# Substitutions in a minibinder against a DUF4258 domain-containing protein

The target was a DUF4258 domain-containing protein from Bacteroidota.

Target sequence: MAPKKNERRDPSYVREQGEREARGRKTRKISFSLIKLVTTQGQTIDEWEKEGLLGMFLKRKQFVSQFTVQQALQYKHIKQYTKVDFPPDSEFVCPKHIFGVVWTVMHITSNSKEVVVGYIEDDVFYVVFLDKEHLFWPSSKKNT

Starting binder: QYYYYDEDDDDDYDPEEMLALTAQMLAYLESPEGEDMDPEQRQMLLEFAREEYAAYERLLRRQA

The two are predicted to dock like this:
Amino acid sequence: MAPKKNERRDPSYVREQGEREARGRKTRKISFSLIKLVTTQGQTIDEWEKEGLLGMFLKRKQFVSQFTVQQALQYKHIKQYTKVDFPPDSEFVCPKHIFGVVWTVMHITSNSKEVVVGYIEDDVFYVVFLDKEHLFWPSSKKNT
Amino acid sequence: QYYYYDEDDDDDYDPEEMLALTAQMLAYLESPEGEDMDPEQRQMLLEFAREEYAAYERLLRRQA
Repeated sequence: MAPKKNERRDPSYVREQGEREARGRKTRKISFSLIKLVTTQGQTIDEWEKEGLLGMFLKRKQFVSQFTVQQALQYKHIKQYTKVDFPPDSEFVCPKHIFGVVWTVMHITSNSKEVVVGYIEDDVFYVVFLDKEHLFWPSSKKNT
Repeated sequence: QYYYYDEDDDDDYDPEEMLALTAQMLAYLESPEGEDMDPEQRQMLLEFAREEYAAYERLLRRQA
């Protein structure tokens, strides 16, 4: 069974080679930036280094960087929360300088709860929180 | 009803679903349709997917 995202765009509706072809936007892979990292919530890079989590994050980043955003969503390497602006029951508080984004999470391993939290703009994942306890979006915490 | 979709967060930690998605990636990469991919990229994805598959398989065995 072929992956659902291997299918090419329908050429009859899309000018495949239009004004954006030279830039390769449809094939652009995810990149990551730490310029928006918040150190007053979650953990710091130093803390993750001491706990052995920084290396795990870097390995996951290396792998996920081989995908477009659409591919990463398809295989659940990242998850976007499109139904809310910010999780209402989160242990985190939305930073005032970041608004109007789709909050996005990436696990740093397949078998534990640690995540990085941020948002994607122009195929760049801006990491905002380091969340080793997975408290950004508390799972199974039924409040209503 | 909005908060009830928070069950989608549990999908990030649902090894059965992740095993199925990883198996789909493996099946594609190992099929003739995967031949269109650059061979070095294909091999790297195969190695990753096999490791992910084993990891989720171990999680499921521990839960059983």

Every structure and every judgment of binding below came from prediction, not measurement.

## The helices and their target contacts

From what the model said, M18S, L21Y and M44R together likely diminished binding. Neither this variant nor the start was placed reliably on the target, so contacts could not explain the cost of replacing these hydrophobic residues in helices 2 and 4.

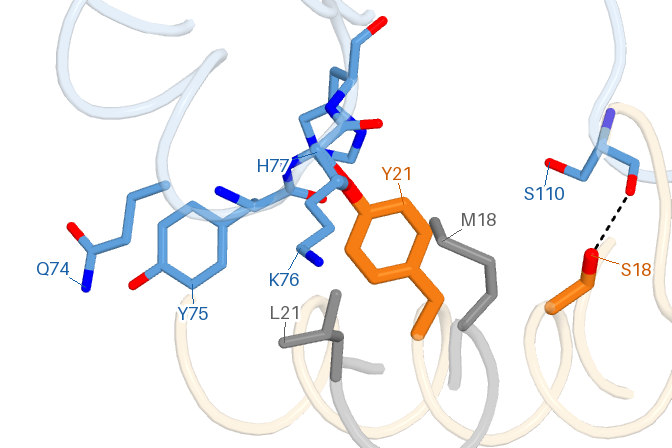
L21Y and M18S near target Y75, K76 and H77, with old side chains gray, new ones orange and target residues blue. Dashes in these pictures mark polar contacts in a single prediction; the discussion ignores those that don't recur across predictions.

Variant M25L was predicted to bind more tightly than the start and became the incumbent, the design used for further substitutions. The binder now had a defined pose, with L25 in helix 2 against target F67 and Y75. Branched, less flexible leucine may have suited this aromatic patch better than methionine.

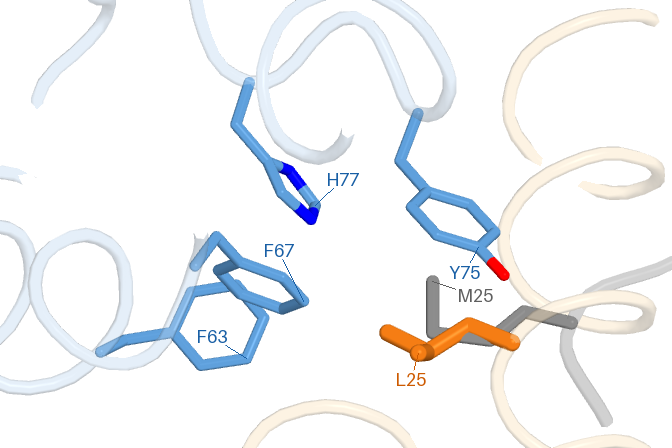
M25L with target F63, F67 and Y75.

Taken together, Y4E, E17Y and A55H were a predicted setback, and the pose became uncertain. Binder Y4 had rested on target K142, and binder E17 had formed a salt bridge with target K76. Losing that charge pair was one plausible cause.

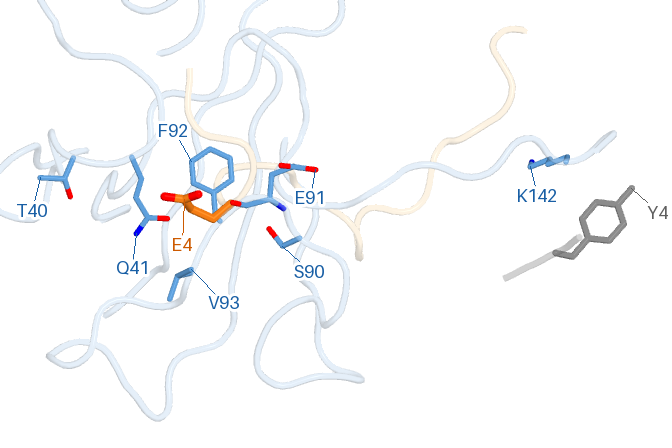
Y4E laid onto the earlier pose, near target E91, F92 and K142.

Checked in silico, D6E, G34A and A49T looked neutral and were not kept. Positions 6 and 34 made no lasting contact either way. T49 grazed target F63 and binder D10 gained contact with target S139, without evident benefit.

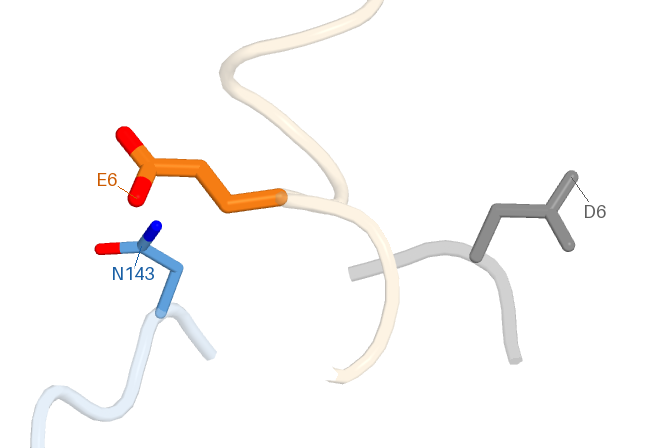
D6E near target N143, with the old binder laid onto the new pose.

## The acidic stretch and helix 4

According to the model, D8Y, D36G and Q41T likely left binding unchanged, so the incumbent stayed. Of these positions, only 41 engaged the target, trading a hydrogen bond to target Q66 for packing against the same residue.

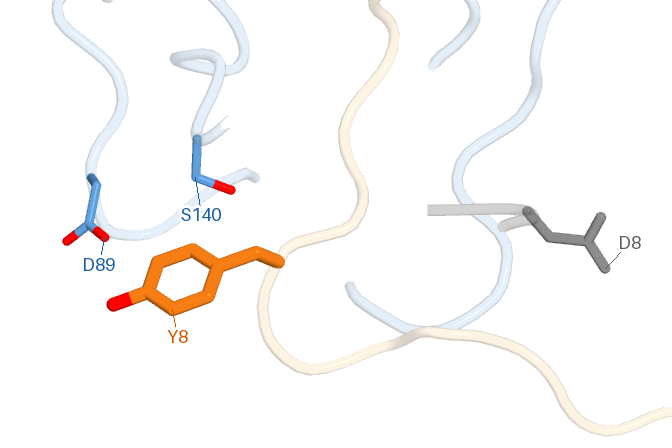
D8Y near target D89 and S140, with the old binder laid onto the new pose.

The variant with D12N, F48W and A55R was expected to bind more loosely than the incumbent and could not be placed reliably. Binder F48 had lain against target K59 and F63, where tryptophan may have been too bulky, although the other substitutions could also have been responsible.

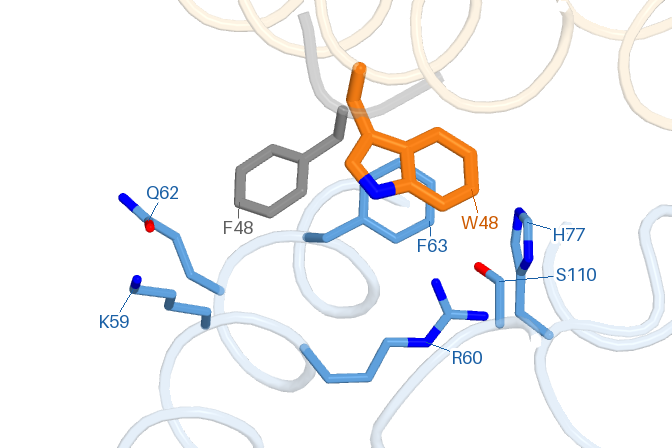
F48W with target K59, R60 and F63.

Overall, D6E, E7D and L26I were a neutral change in the prediction and were dropped. In a shifted pose, D7 formed a salt bridge with target K79 and met target Y81, while binder D12 reached target H107. Added contacts thus did not guarantee a gain.

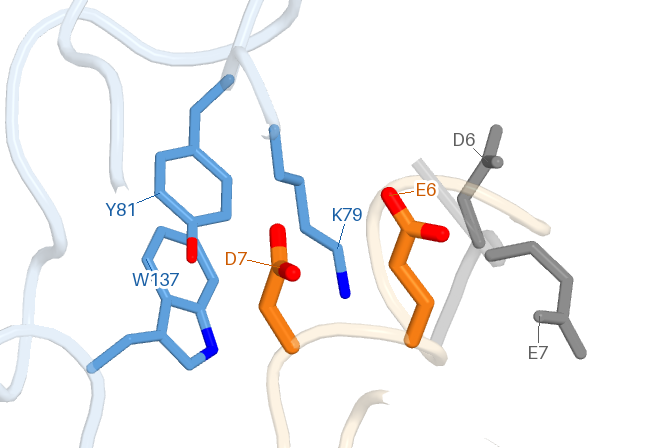
E7D and D6E near target K79 and Y81, with the old binder laid onto the new pose.

In silico, D9E, D12G and Y56R looked no better or worse, and were set aside. The pose moved, and loop position 9 exchanged target K83 and W137 for a backbone hydrogen bond to target K79. R56 hydrogen-bonded to the backbone of target S110 but approached target R60, so repulsion may have offset that bond.

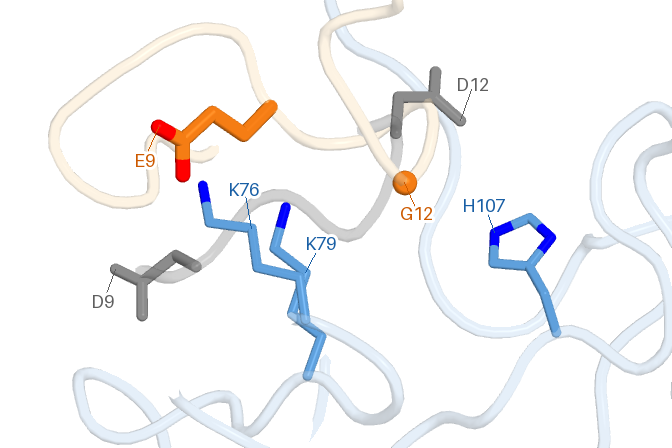
D9E and D12G near target K79 and H107, with the old binder laid onto the new pose.

The model indicated that Y2D, L45M and F48Y likely enhanced binding, and all three were carried forward. Y48 kept phenylalanine's contacts with target K59 and F63 and added packing and a hydrogen bond to target R60. M45 retained target F63, Q66 and F67, while D2 only brushed target K142. The new hydroxyl was a plausible contributor, but no variant isolated it.

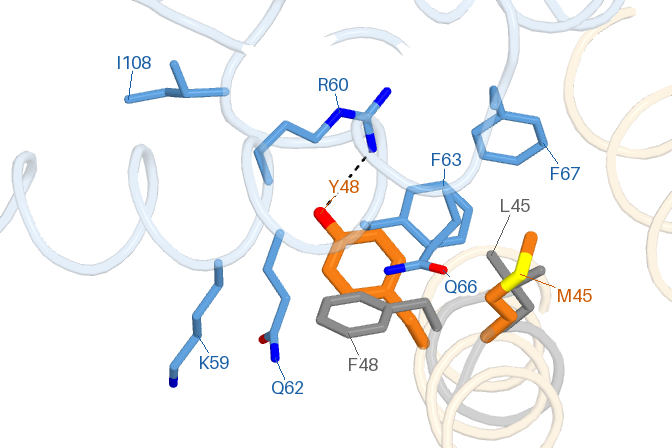
F48Y and L45M with target R60, F63, Q66 and F67.

The variant with S31G, E52D and A55L was computed to bind more tightly and became the incumbent. Where alanine had scarcely reached target S110, the larger L55 packed against S110 and N111. D52 kept a hydrogen bond to target S110 but lost glutamate's salt bridge with target R60, and G31 stayed off the interface. The pose also shifted, bringing binder Y4 onto target W137 and binder Y13 onto target N111, so the gain may have been distributed.

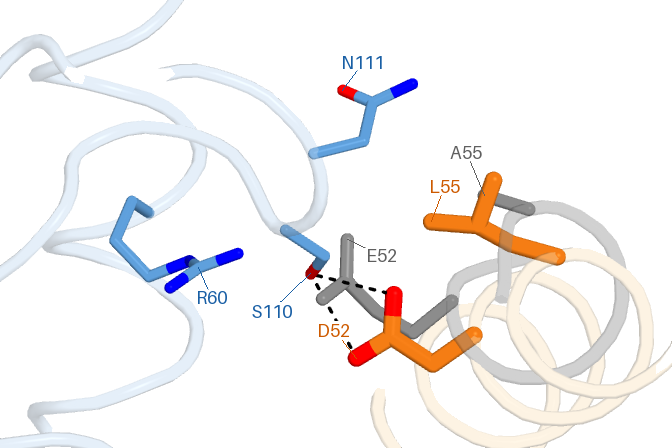
E52D and A55L with target R60, S110 and N111.

## The loop after helix 1 and the target surface around N111

On balance, D8L was a neutral change in the model and was not retained. The pose shifted, position 8 lost its backbone hydrogen bond to target K79, and binder Y4 and Y13 left target W137 and N111, respectively. Those contacts therefore appeared dispensable.

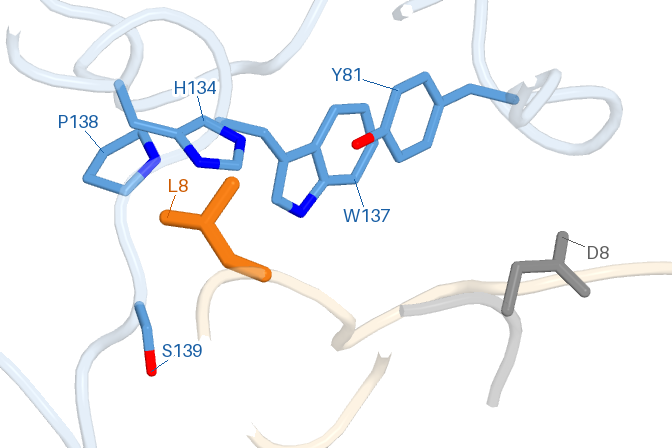
D8L near target Y81 and W137, with the old binder laid onto the new pose.

Assessed computationally, D6E, D8L and L55F looked like a downgrade. In an altered pose, position 6 lost target K83 and W137, although L8 reached target V84 and W137. F55 kept target N111 but lost S110. Since D6E and D8L had each appeared in neutral variants, the bulky ring was a suspect, though a combined effect remained possible.

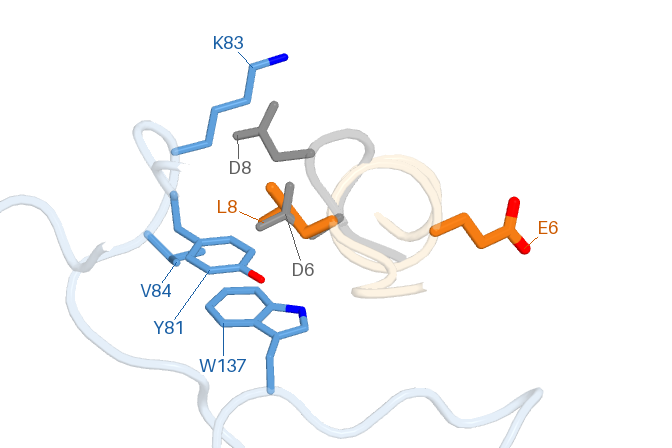
D8L and D6E near target K83, V84 and W137, with the old binder laid onto the new pose.

By the model's account, Y4W, Y13D and Y28E likely had no net effect on binding, and the incumbent stood. Position 4 lost its packing, D13 traded target H107, N111 and S112 for a salt bridge with K79, and position 28 moved its hydrogen bond from target Q71 to Y75. New polar contacts in the shifted pose may have balanced the lost aromatic ones.

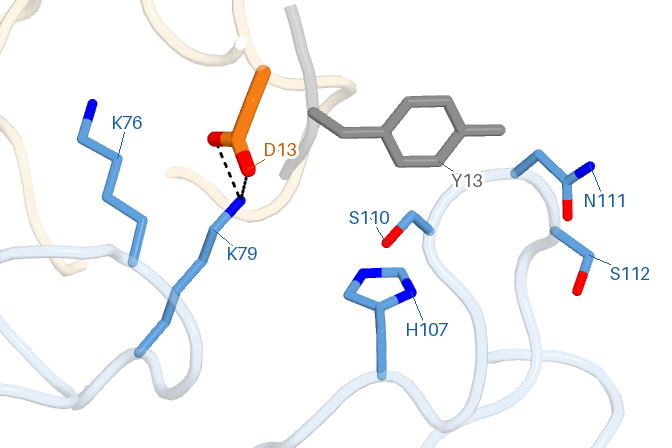
Y13D with target K79, H107, N111 and S112.

Variant D52K was predicted to bind far more loosely than the incumbent. Aspartate had hydrogen-bonded to target S110, whereas lysine left no dependable pose. Both aspartate and glutamate had served here, suggesting that a long, positive side chain unable to accept a hydrogen bond was ill suited to the surface near target S110 and R60.

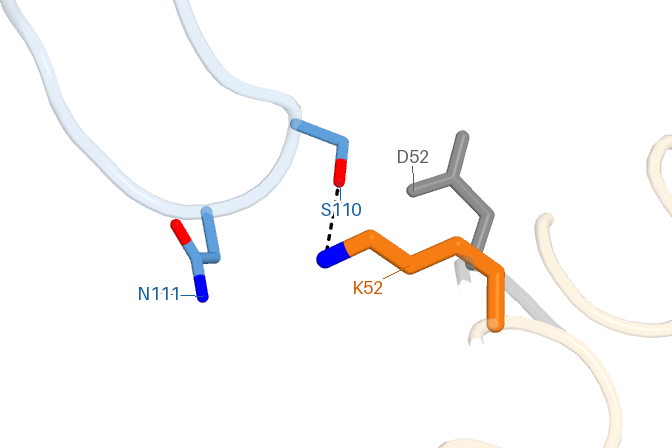
D52K with target S110 and N111.

In sum, E7M, D12N and Y56R were a modelled setback. Position 12 lost its hydrogen bond to target H134, and position 7 its light contacts with target K79 and K83. R56 bonded to target S110 but again lay near target R60. The pose shifted, perhaps because a less negative binder matched this basic surface poorly.

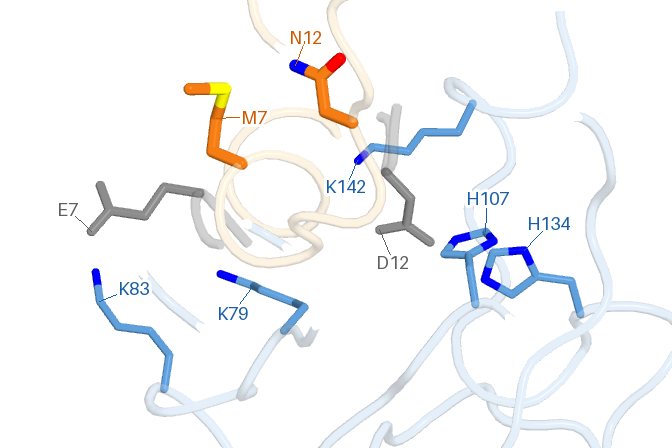
D12N and E7M with target K79, K83 and H134.

## Helix 1, the loop and the target's aromatic patch

From what the model said, Y4V, D8S and M45Y likely diminished binding greatly, and no reliable placement remained. Binder Y4 had covered target W137, P138 and S139, while M45 had nestled against target F63, Q66 and F67. Position 8 had already tolerated leucine, so the smaller valine or the rigid tyrosine seemed the likelier cause.

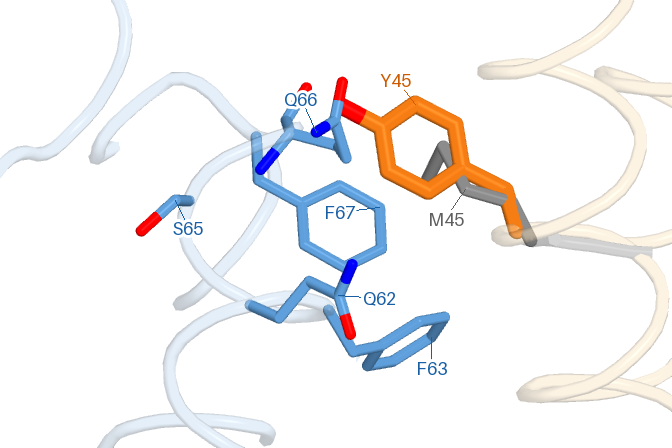
M45Y laid onto the earlier pose, with target F63, Q66 and F67.

The variant with Y4W, D6E and D12I was predicted to bind more tightly and replaced the incumbent. I12 exchanged a hydrogen bond to target H134 for packing against target N111, S112 and K113. W4 moved to target P88, and E6 only skimmed target K83. In the new pose, binder D11 made backbone hydrogen bonds to target H107 and H134. Y4W and D6E had appeared separately in variants without gain, which pointed to isoleucine reseating the loop but did not prove it.

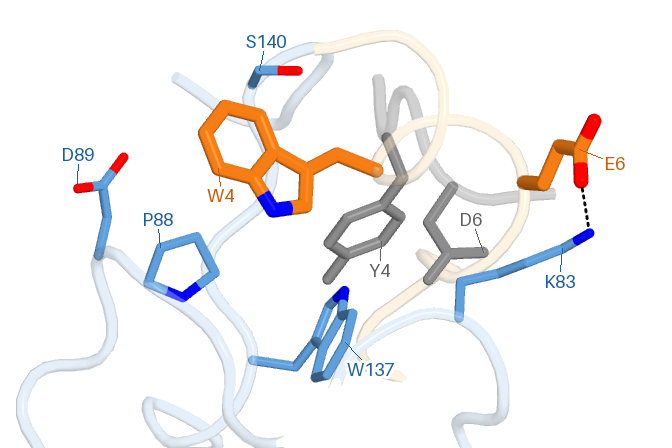
Y4W and D6E near target K83, P88 and W137, with the old binder laid onto the new pose.

Checked in silico, M45F looked like a severe downgrade. Methionine had fitted against target F63, Q66 and F67, but phenylalanine left the pose unresolved. Leucine had also been accommodated, while tyrosine had accompanied another large loss, so the site probably lacked room for a ring.

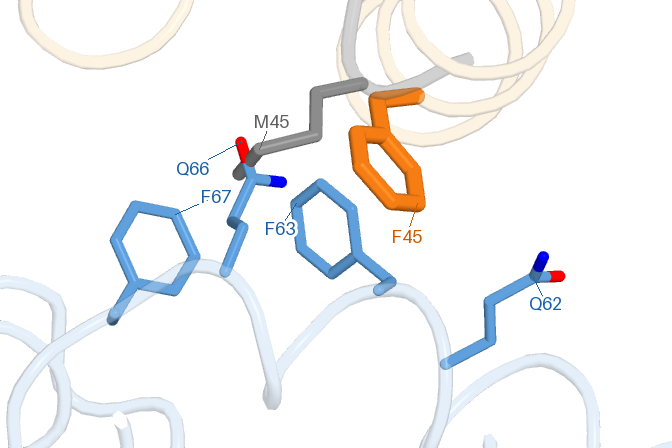
M45F with target Q62, F63, Q66 and F67.

## The whole interface

The best design carried Y2D, Y4W, D6E, D12I, M25L, S31G, L45M, F48Y, E52D and A55L. It had a confidently modelled interface and was predicted to bind far better than the start.

Final binder: QDYWYEEDDDDIYDPEEMLALTAQLLAYLEGPEGEDMDPEQRQMMLEYAREDYALYERLLRRQA

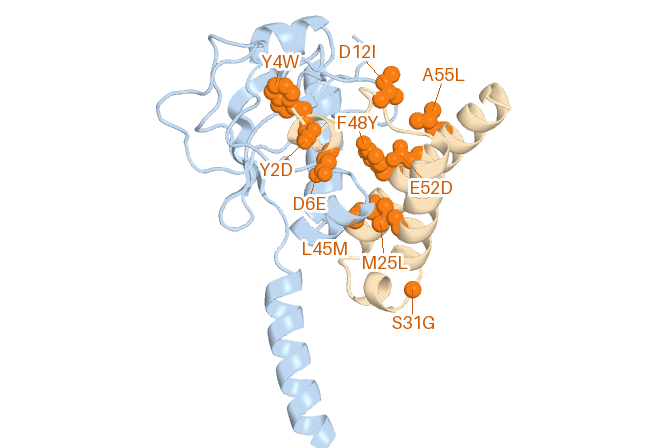
The final complex, with the target pale blue, the binder pale orange and side chains that differ from the start as orange spheres.

The predictions favored aliphatic side chains against target F63, F67 and Y75: leucine at binder position 25 and methionine at 45, flanked by L21 and M44. Along helix 4, the preferred design had tyrosine at 48 for target R60, an acidic residue at 52 for target S110, and leucine at 55 for target S110 and N111. Hydrophobic I12 lay against target N111 to K113, while binder E17 paired with target K76 and binder E7 hydrogen-bonded to target T82 and K83. Of the retained substitutions, only M25L was tested alone.

The predictions most clearly disfavored an aromatic ring at binder position 45 and lysine at 52. Combined variants argued more tentatively against tryptophan at 48, aromatic or basic residues at 55, loss of E17, and added positive charge facing the target's lysines and R60.